# Self-Test: Fitting a Nanobody to a Se/S Carrier-Like Protein

The target is a putative Se/S carrier protein-like domain-containing protein from Clostridiaceae; the sequence shown may be only one domain of it.

Target sequence: MEKEFHVITFESTHYAIMIEKKLKGKYNVQTIPTPREITASCGLSIMFQNQELDEIIQELINLEVDKNMFDIYKIVKTDKGKKAEQINWR

The binder is a nanobody, a single antibody domain that usually grips its target with three loops, CDR1, CDR2 and CDR3.

Starting design: QVQLVETGGGLVQPGGSLRLSCTASGFISNSNAMTWYRQAPGKQRELVAVIIAELDFDNYTDSVRGRFTISRDNTKNMVYLQMNSLKPEDTAVYYCNVNGNSSWGQGTQVTVSS

Co-folded model of the target and the binder:
């Protein structure tokens, strides 16, 4: 059975901490090490499940910061491994 | 809030192994992330490893990847951290927690010294 979730990746730890504070308490999010399948500048990412995708995208769009500091990936785990697909969310 | 008890730490030589255990006081859903952190003296607590059983997902910070393995026994409300090829830089107090929980256990001390 395929398993899917999303991660937010960051250009720096500063943005990872800022976004974690913004989303924690509102959404079911978890800071994780950035998955190996993703090349990112920051080694921390924020994981969330698919049900919250649209709401979290809206939160990121509404921020007063450069949106190029964040990326979103969908992670699909199968019995053969994990795959990451970048989401066009801007 | 869930109470967490960490055990299994100790003094070990470089290259050695330890297995840490984390017992939770209440049921932890398979959808919740369980995480190991560590804190060395004078440093901030840092994330080490995460497991989300429902997603069949585990991941590690780069400094421990390939050496540490997180695992979970859902029938016993327990999480483990198998630590192999230990280095002096792994010396810290190790803590486990579950996503959304604000209470911390006392941790378990791991000391890697020749």
């Amino acid at each position: 059975m395929e398993k899917e979730f999303h991660v937010i990746t960051f250009e720096s730890t500063h943005y990872a901490i800022m976004i974690e504070k913004k989303l924690k308490g509102k959404y079911n999010v978890q800071t994780i090490p950035t998955p190996r399948e993703i090349t990112a500048s920051c080694g921390l990412s924020i994981m969330f499940q698919n049900q919250e995708l649209d709401e979290i995208i809206q939160e990121l769009i509404n921020l007063e910061v450069d949106k190029n500091m964040f990326d979103i990936y969908k992670i699909v785990k199968t019995d053969k491994g994990k795959k990451a697909e970048q989401i066009n969310w801007r | 809030q869930v109470q967490l008890v960490e055990t299994g730490g100790g003094l070990v030589q470089p290259g050695g192994s330890l297995r840490l255990s984390c017992t939770a006081s209440g049921f932890i859903s398979n959808s919740n992330a369980m995480t190991w952190y560590r804190q060395a003296p004078g440093k901030q607590r840092e994330l080490v490893a995460v497991i989300i059983a429902e997603l069949d997902f585990d991941n590690y910070t780069d400094s421990v990847r390939g050496r540490f393995t997180i695992s979970r026994d859902n029938t016993k409300n327990m999480v483990y951290l198998q630590m192999n090829s230990l280095k002096p830089e792994d010396t810290a107090v190790y803590y486990c927690n579950v996503n959304g929980n604000s209470s911390w256990g006392q941790g378990t001390q791991v000391t890697v010294s020749s």

Residue numbers simply count along each chain. The poses and effects described here are all computed from predicted structures and judged at the binding interface; none is measured.

In the starting pose, CDR2 does much of the work. Its Val50, Ile52, Leu55 and Phe57 lie against a greasy patch built from the target's Ile32, Met47 and Phe5. Around them, the backbones of Glu54 and Asp56 hydrogen-bond to target Lys3 and Lys77, Asp56 also forms a salt bridge with Lys77, and the side chain of Asn59 bonds to the backbone of target Pro33. In CDR3, Asn99 hydrogen-bonds to target Asn28 and to the backbone of target Val29, and touches target Gln30. CDR1 adds Ala33, also against Gln30. Framework residues Leu47 and Arg65 fill in the edge, Arg65 lying close to the like-charged Arg36 of the target.

This design is the first template. Each candidate is made from the current template and compared with it.

## CDR2 on the target's strands

Q: Would one anticipate the candidate with phenylalanine in place of Asp56 to bind the target less well than the template?

A: No, comparable binding is predicted, and the template stays. Asp56 holds target Lys77 by a salt bridge and a backbone hydrogen bond. Phe56 gives up the salt bridge but keeps the backbone bond, and its ring lies against Lys3 and Lys77. Glu54 loses its backbone bond to Lys3. Perhaps the ring's contact with the lysines' carbon chains offsets the lost charge pairing.

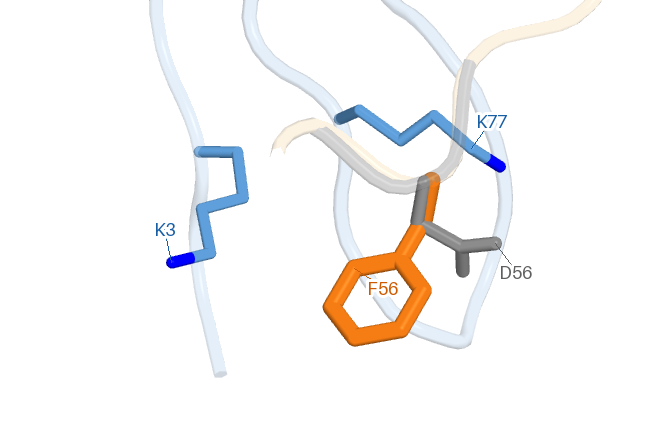
Phenylalanine (orange) in place of Asp56 (gray), with target Lys3 and Lys77 in blue. In every panel, a dashed line is a polar contact in that particular model; the discussion ignores those that don't recur across predictions.

Q: How does the candidate with arginine in place of Glu54 and phenylalanine in place of Leu55 fare against the template?

A: It is predicted to fare about equally, so the template is kept. Glu54's backbone bond to target Lys3 disappears, and Arg54 makes only slight contact there, as might be expected of two positive charges. Phe55 covers more than Leu55 did, reaching Lys3 and Glu4 as well as Phe5. Elsewhere, Tyr37 gains a bond to target Gln30 while Asn99 loses its bond to the backbone of Val29. Gains and losses plausibly cancel.

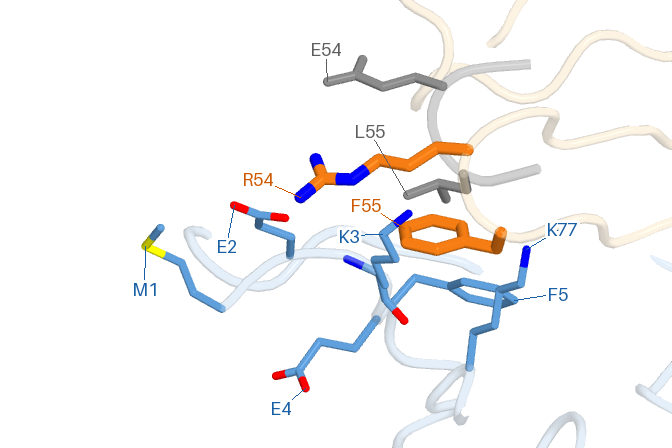
Arginine in place of Glu54 and phenylalanine in place of Leu55, near target Lys3, Glu4, Phe5 and Lys77.

Q: Which direction does predicted binding move with isoleucine in place of Val50?

A: Downward, and the template stands. Val50 sits at the start of CDR2, against target Ile32. With isoleucine, the model finds no dependable placement for the residue. Both side chains are greasy, so size is the likelier problem: the extra carbon may not fit.

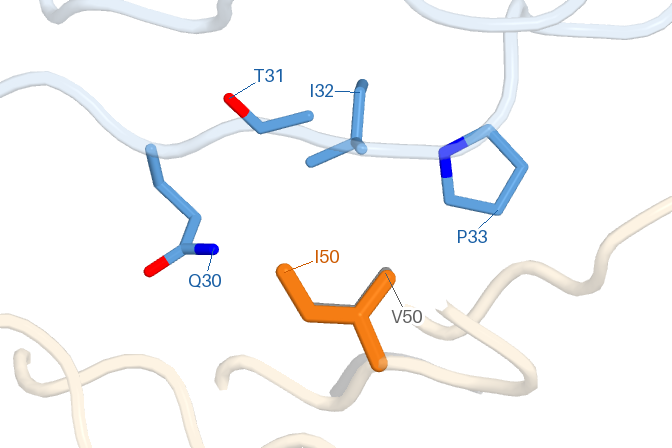
Isoleucine in place of Val50, beside target Gln30, Thr31, Ile32 and Pro33.

## Position 99 and the middle of CDR2

Q: Is the candidate with glutamate in place of Asn99 a poorer binder of the target than the template?

A: Yes, a much poorer binder by prediction, and it is set aside. Asn99, in CDR3, bonds to target Asn28 and to the backbone of Val29 while touching Gln30. Glu99 has no trustworthy position in the model. The swap trades a neutral amide for a negative charge, which probably suits this polar, uncharged spot badly.

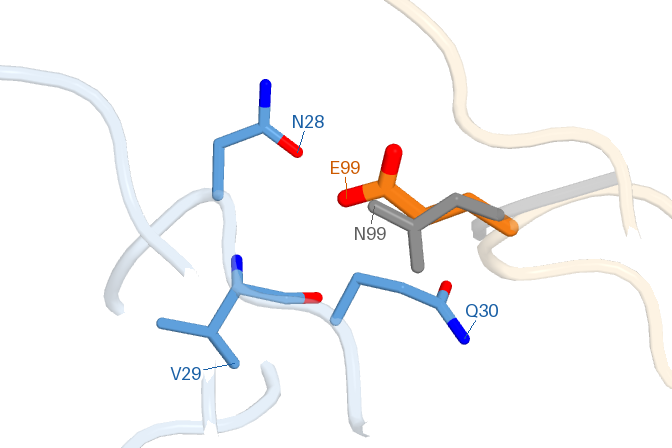
Glutamate in place of Asn99, with target Asn28, Val29 and Gln30.

Q: What is the effect on binding, of a triple swap: asparagine in place of Ser31, isoleucine in place of Leu55 and glutamate in place of Asp56?

A: Negative, according to the prediction, so the template is unchanged. Ser31, in CDR1, has only a fleeting contact with target Gln49, while Leu55 meets Phe5 and Asp56 holds Lys77. None of the three replacements is placed reliably. Glutamate keeps aspartate's charge, so lost charge is not the answer, and nothing here shows which swap does the harm.

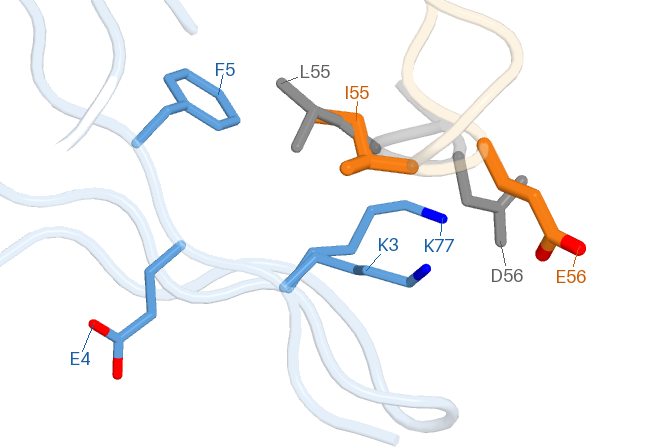
Isoleucine in place of Leu55 and glutamate in place of Asp56, laid onto the template's pose, with target Lys3, Glu4, Phe5 and Lys77.

Q: Does tyrosine in place of Phe57 enhance binding of the binder to the target?

A: Yes, it is predicted to enhance binding, and this candidate becomes the new template. Tyr57 keeps the contacts Phe57 had in CDR2, with target Phe5 and Ile32, and nearby Asn59 now also touches Pro33. The contacts explain little of the gain. Tyrosine's added hydroxyl may simply suit an edge where greasy and polar surfaces meet.

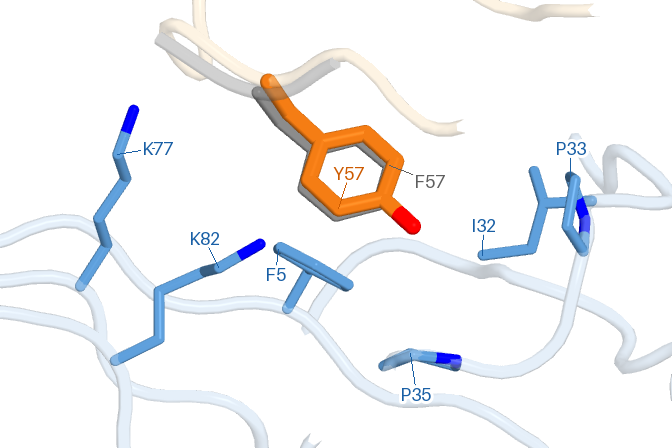
Tyrosine in place of Phe57, with target Phe5, Ile32, Pro33, Pro35, Lys77 and Lys82.

Q: Would one anticipate the candidate with glutamine in place of Asn99 to bind the target less well than the template?

A: No, better binding is predicted, and the template now carries Gln99. Asn99's two hydrogen bonds give way to one, to the backbone of target Asn28, but Gln99 also rests against Asn28 as well as Gln30. Around it, Thr35 and Tyr37 gain contacts with Gln30, while Leu47, Tyr57 and Asn59 each lose one. Glutamine keeps the amide on a longer arm, which may let it reach the loop more fully.

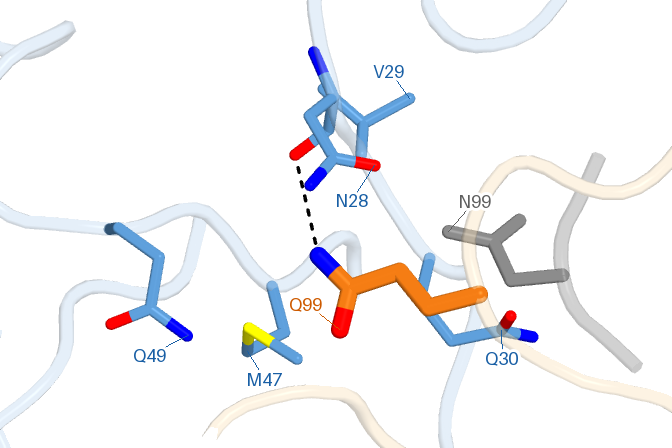
Glutamine in place of Asn99, with target Asn28, Val29, Gln30, Met47 and Gln49.

## Leu55 and the CDR3 loop

Q: How does the candidate with isoleucine in place of Leu55 fare against the template?

A: It is expected to fare about equally, and the template keeps its leucine. Both side chains lie against target Lys3 and Phe5. They are equally greasy and the same size, which fits the flat result.

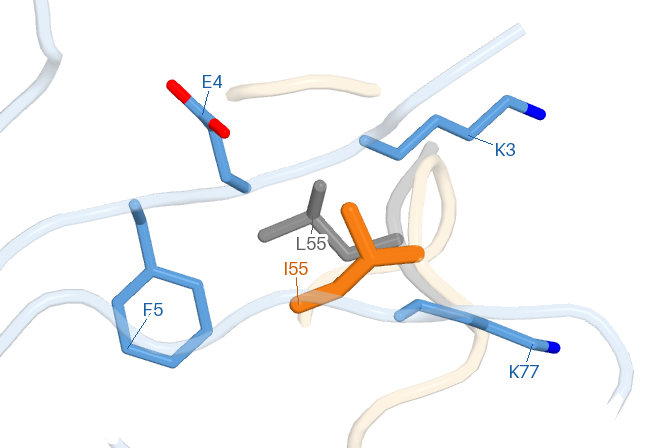
Isoleucine in place of Leu55, with target Lys3, Glu4, Phe5 and Lys77.

Q: Which direction does predicted binding move with valine in place of Gln99?

A: Sharply downward, and Gln99 stays in the template. Gln99 bonds to the backbone of target Asn28 and touches Asn28 and Gln30; Val99 is not placed with any confidence. Valine's side chain cannot hydrogen-bond, a likely handicap beside such polar neighbours.

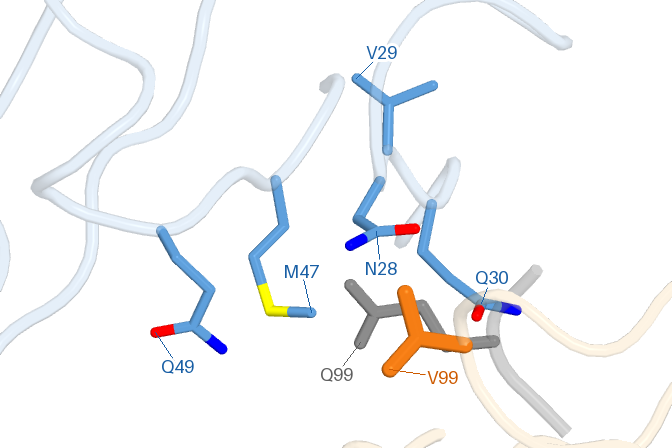
Valine in place of Gln99, with target Asn28, Val29, Gln30, Met47 and Gln49.

Q: Is the candidate with valine in place of Ile52 and aspartate in place of Ser102 a poorer binder of the target than the template?

A: No, it is a better binder by prediction, and both swaps enter the template. In CDR2, Val52 keeps Ile52's contact with target Met47. In CDR3, Ser102 touches nothing steadily, whereas Asp102 forms a salt bridge with Lys24. That new pairing of opposite charges is a plausible source of the gain, but the swaps arrive together and their shares cannot be separated.

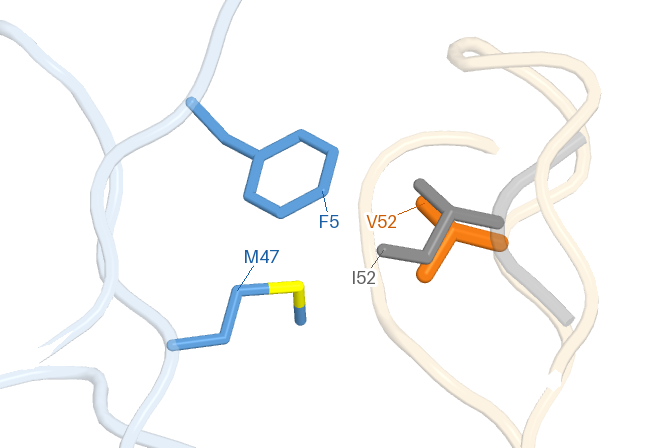
Valine in place of Ile52, with target Phe5 and Met47.

Q: What is the effect on binding, of asparagine in place of Gly100?

A: Neutral, the prediction says, so Gly100 remains in the template. This CDR3 glycine makes no lasting contact. Asn100 hydrogen-bonds to target Asn28, but neighbouring Gln99 no longer rests against that same residue. One contact may merely replace another.

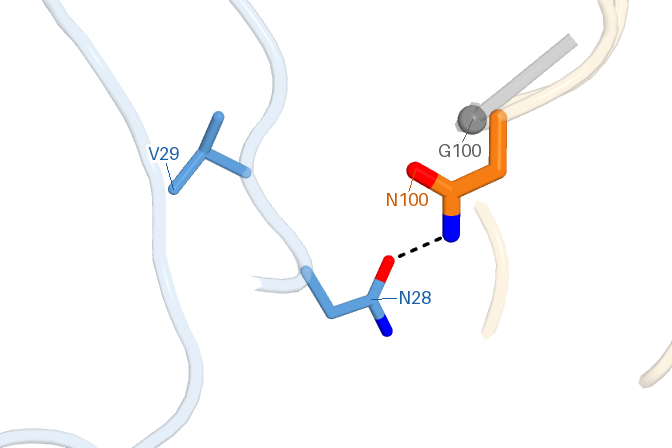
Asparagine in place of Gly100, with target Asn28 and Val29.

Q: Does threonine in place of Leu55 enhance binding of the binder to the target?

A: No, it is predicted to reduce binding, and the template keeps Leu55. Thr55 still touches target Phe5 and adds Lys3, so the contacts alone do not explain the drop. Threonine is smaller and more polar than leucine, and probably covers the greasy Phe5 less well.

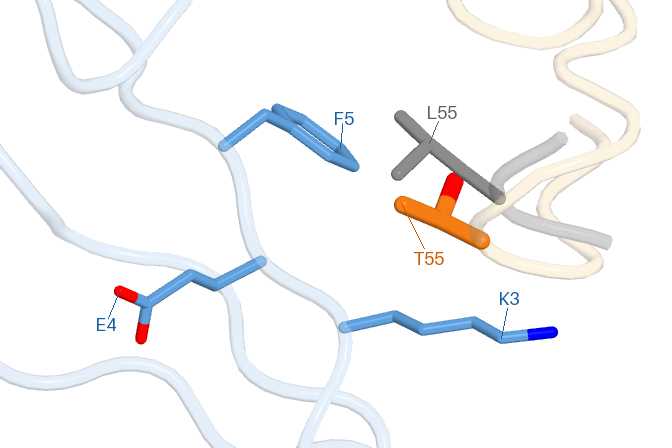
Threonine in place of Leu55, with target Lys3, Glu4 and Phe5.

## Across all three loops

Q: Would one anticipate the candidate with methionine in place of Asn59, tyrosine in place of Gln99 and tryptophan in place of Asp102 to bind the target less well than the template?

A: Yes, far weaker binding is predicted, and the template is retained. At stake are Asn59's bond to the backbone of target Pro33, Gln99's bonds to Asn28, and Asp102's salt bridge with Lys24. The model places none of the three newcomers dependably. Losing so much polar pairing at once may be the cause, though no single swap can be blamed.

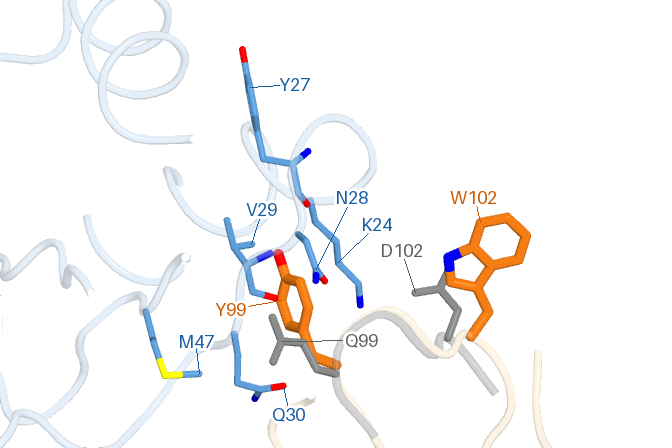
Tyrosine in place of Gln99 and tryptophan in place of Asp102, laid onto the template's pose, with target Lys24, Tyr27, Asn28, Val29, Gln30 and Met47.

Q: How does the candidate with asparagine in place of Thr35 fare against the template?

A: It is predicted to fare worse, so Thr35 stays. This CDR1 residue only grazes target Gln30, and Asn35 gains a hydrogen bond to it. Yet Gln99 loses both its bond to the backbone of Asn28 and its packing there. The new bond perhaps does not repay that loss.

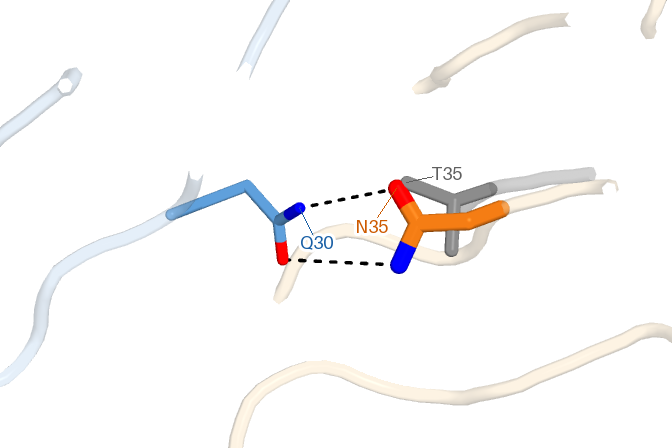
Asparagine in place of Thr35, with target Gln30.

Q: Which direction does predicted binding move with isoleucine in place of Tyr57 and glutamate in place of Asp102?

A: Far downward, and the template holds. Tyr57 lies against target Phe5 and Lys82; Ile57 keeps only Phe5. Glu102 has the same charge as Asp102 but makes just a faint contact with Lys24 instead of a salt bridge. Either loss could matter, and the pair cannot be untangled.

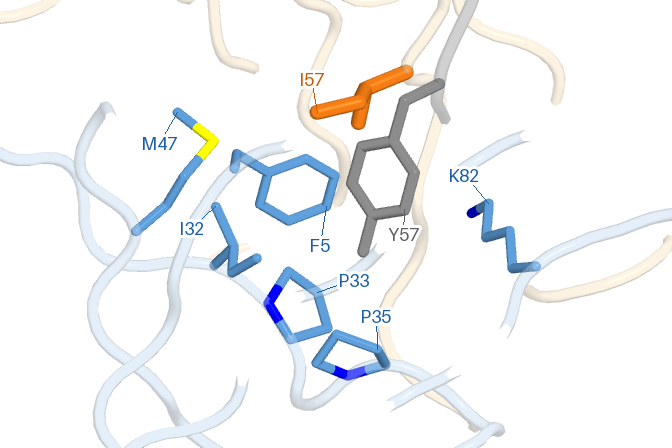
Isoleucine in place of Tyr57, with target Phe5, Ile32, Pro33, Pro35, Met47 and Lys82.

Q: Is the candidate with asparagine in place of Glu54, asparagine in place of Gly100 and tryptophan in place of Asp102 a poorer binder of the target than the template?

A: No, it is a better binder by prediction, and all three swaps are adopted. Glu54 had only a slight contact with target Lys3; Asn54 bonds to Lys3 through its backbone and to Gln49. Asn100 bonds to Asn28, and Trp102 exchanges the salt bridge for broad contact with Lys24. Leu55 also reaches Gln49, while Gln99 loses its bond to the backbone of Asn28. The added contacts plausibly outweigh the losses, but the credit is shared: Asn100 alone was neutral.

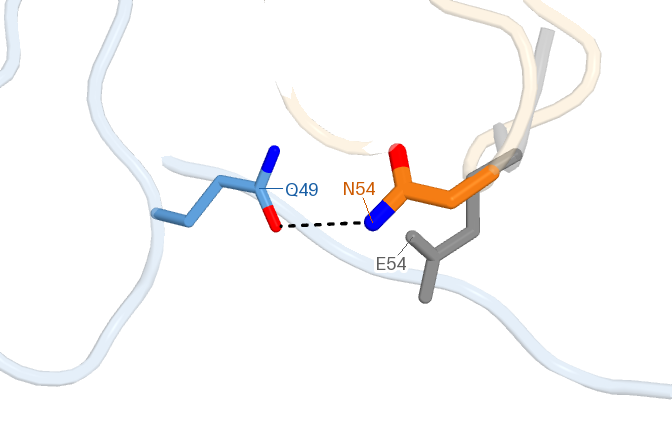
Asparagine in place of Glu54, with target Gln49.

## The assembled interface

The last template is the best design overall, and it is predicted to bind far better than the starting one. It differs by Val52, Asn54, Tyr57, Gln99, Asn100 and Trp102.

Final design: QVQLVETGGGLVQPGGSLRLSCTASGFISNSNAMTWYRQAPGKQRELVAVIVANLDYDNYTDSVRGRFTISRDNTKNMVYLQMNSLKPEDTAVYYCNVQNNWSWGQGTQVTVSS

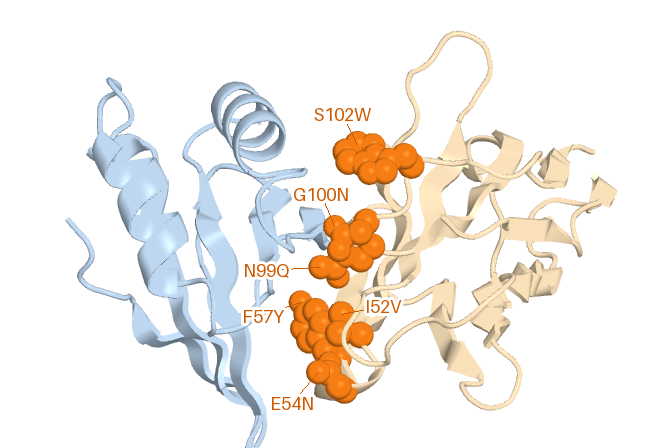
The whole final complex, with the target pale blue, the binder pale orange, and the side chains that differ from the start as orange spheres.

## What this target wants from a binder

The predictions favor a neutral amide at position 99, facing target Asn28, Val29 and Gln30. Glutamine outdoes asparagine; glutamate and valine are both heavily penalized, and tyrosine appears only in a failing trio.

In CDR2, they favor greasy side chains over the target's Phe5, Ile32 and Met47, with size mattering. Position 50 prefers valine to isoleucine. Position 55 accepts leucine or isoleucine, and phenylalanine when paired with Arg54, but not threonine. Position 57 favors an aromatic, tyrosine above phenylalanine; isoleucine fails there, though only alongside Glu102. Valine at 52 is acceptable, its own benefit unproven.

Around that patch, polar partners help. Asn59 is worth keeping for its bond to the backbone of Pro33, although its only replacement was tested in company. Asn54 looks promising beside Lys3 and Gln49. Position 56 tolerates aspartate or phenylalanine near Lys77, and Thr35 is best left alone.

Near Lys24, position 102 can offer a negative charge or a broad aromatic. Both come with winning combinations, but tryptophan also appears in a losing one, so its neighbours seem to matter.

What to avoid, the predictions suggest, is a charge or a purely greasy side chain at 99, extra bulk at 50, and a small polar residue at 55.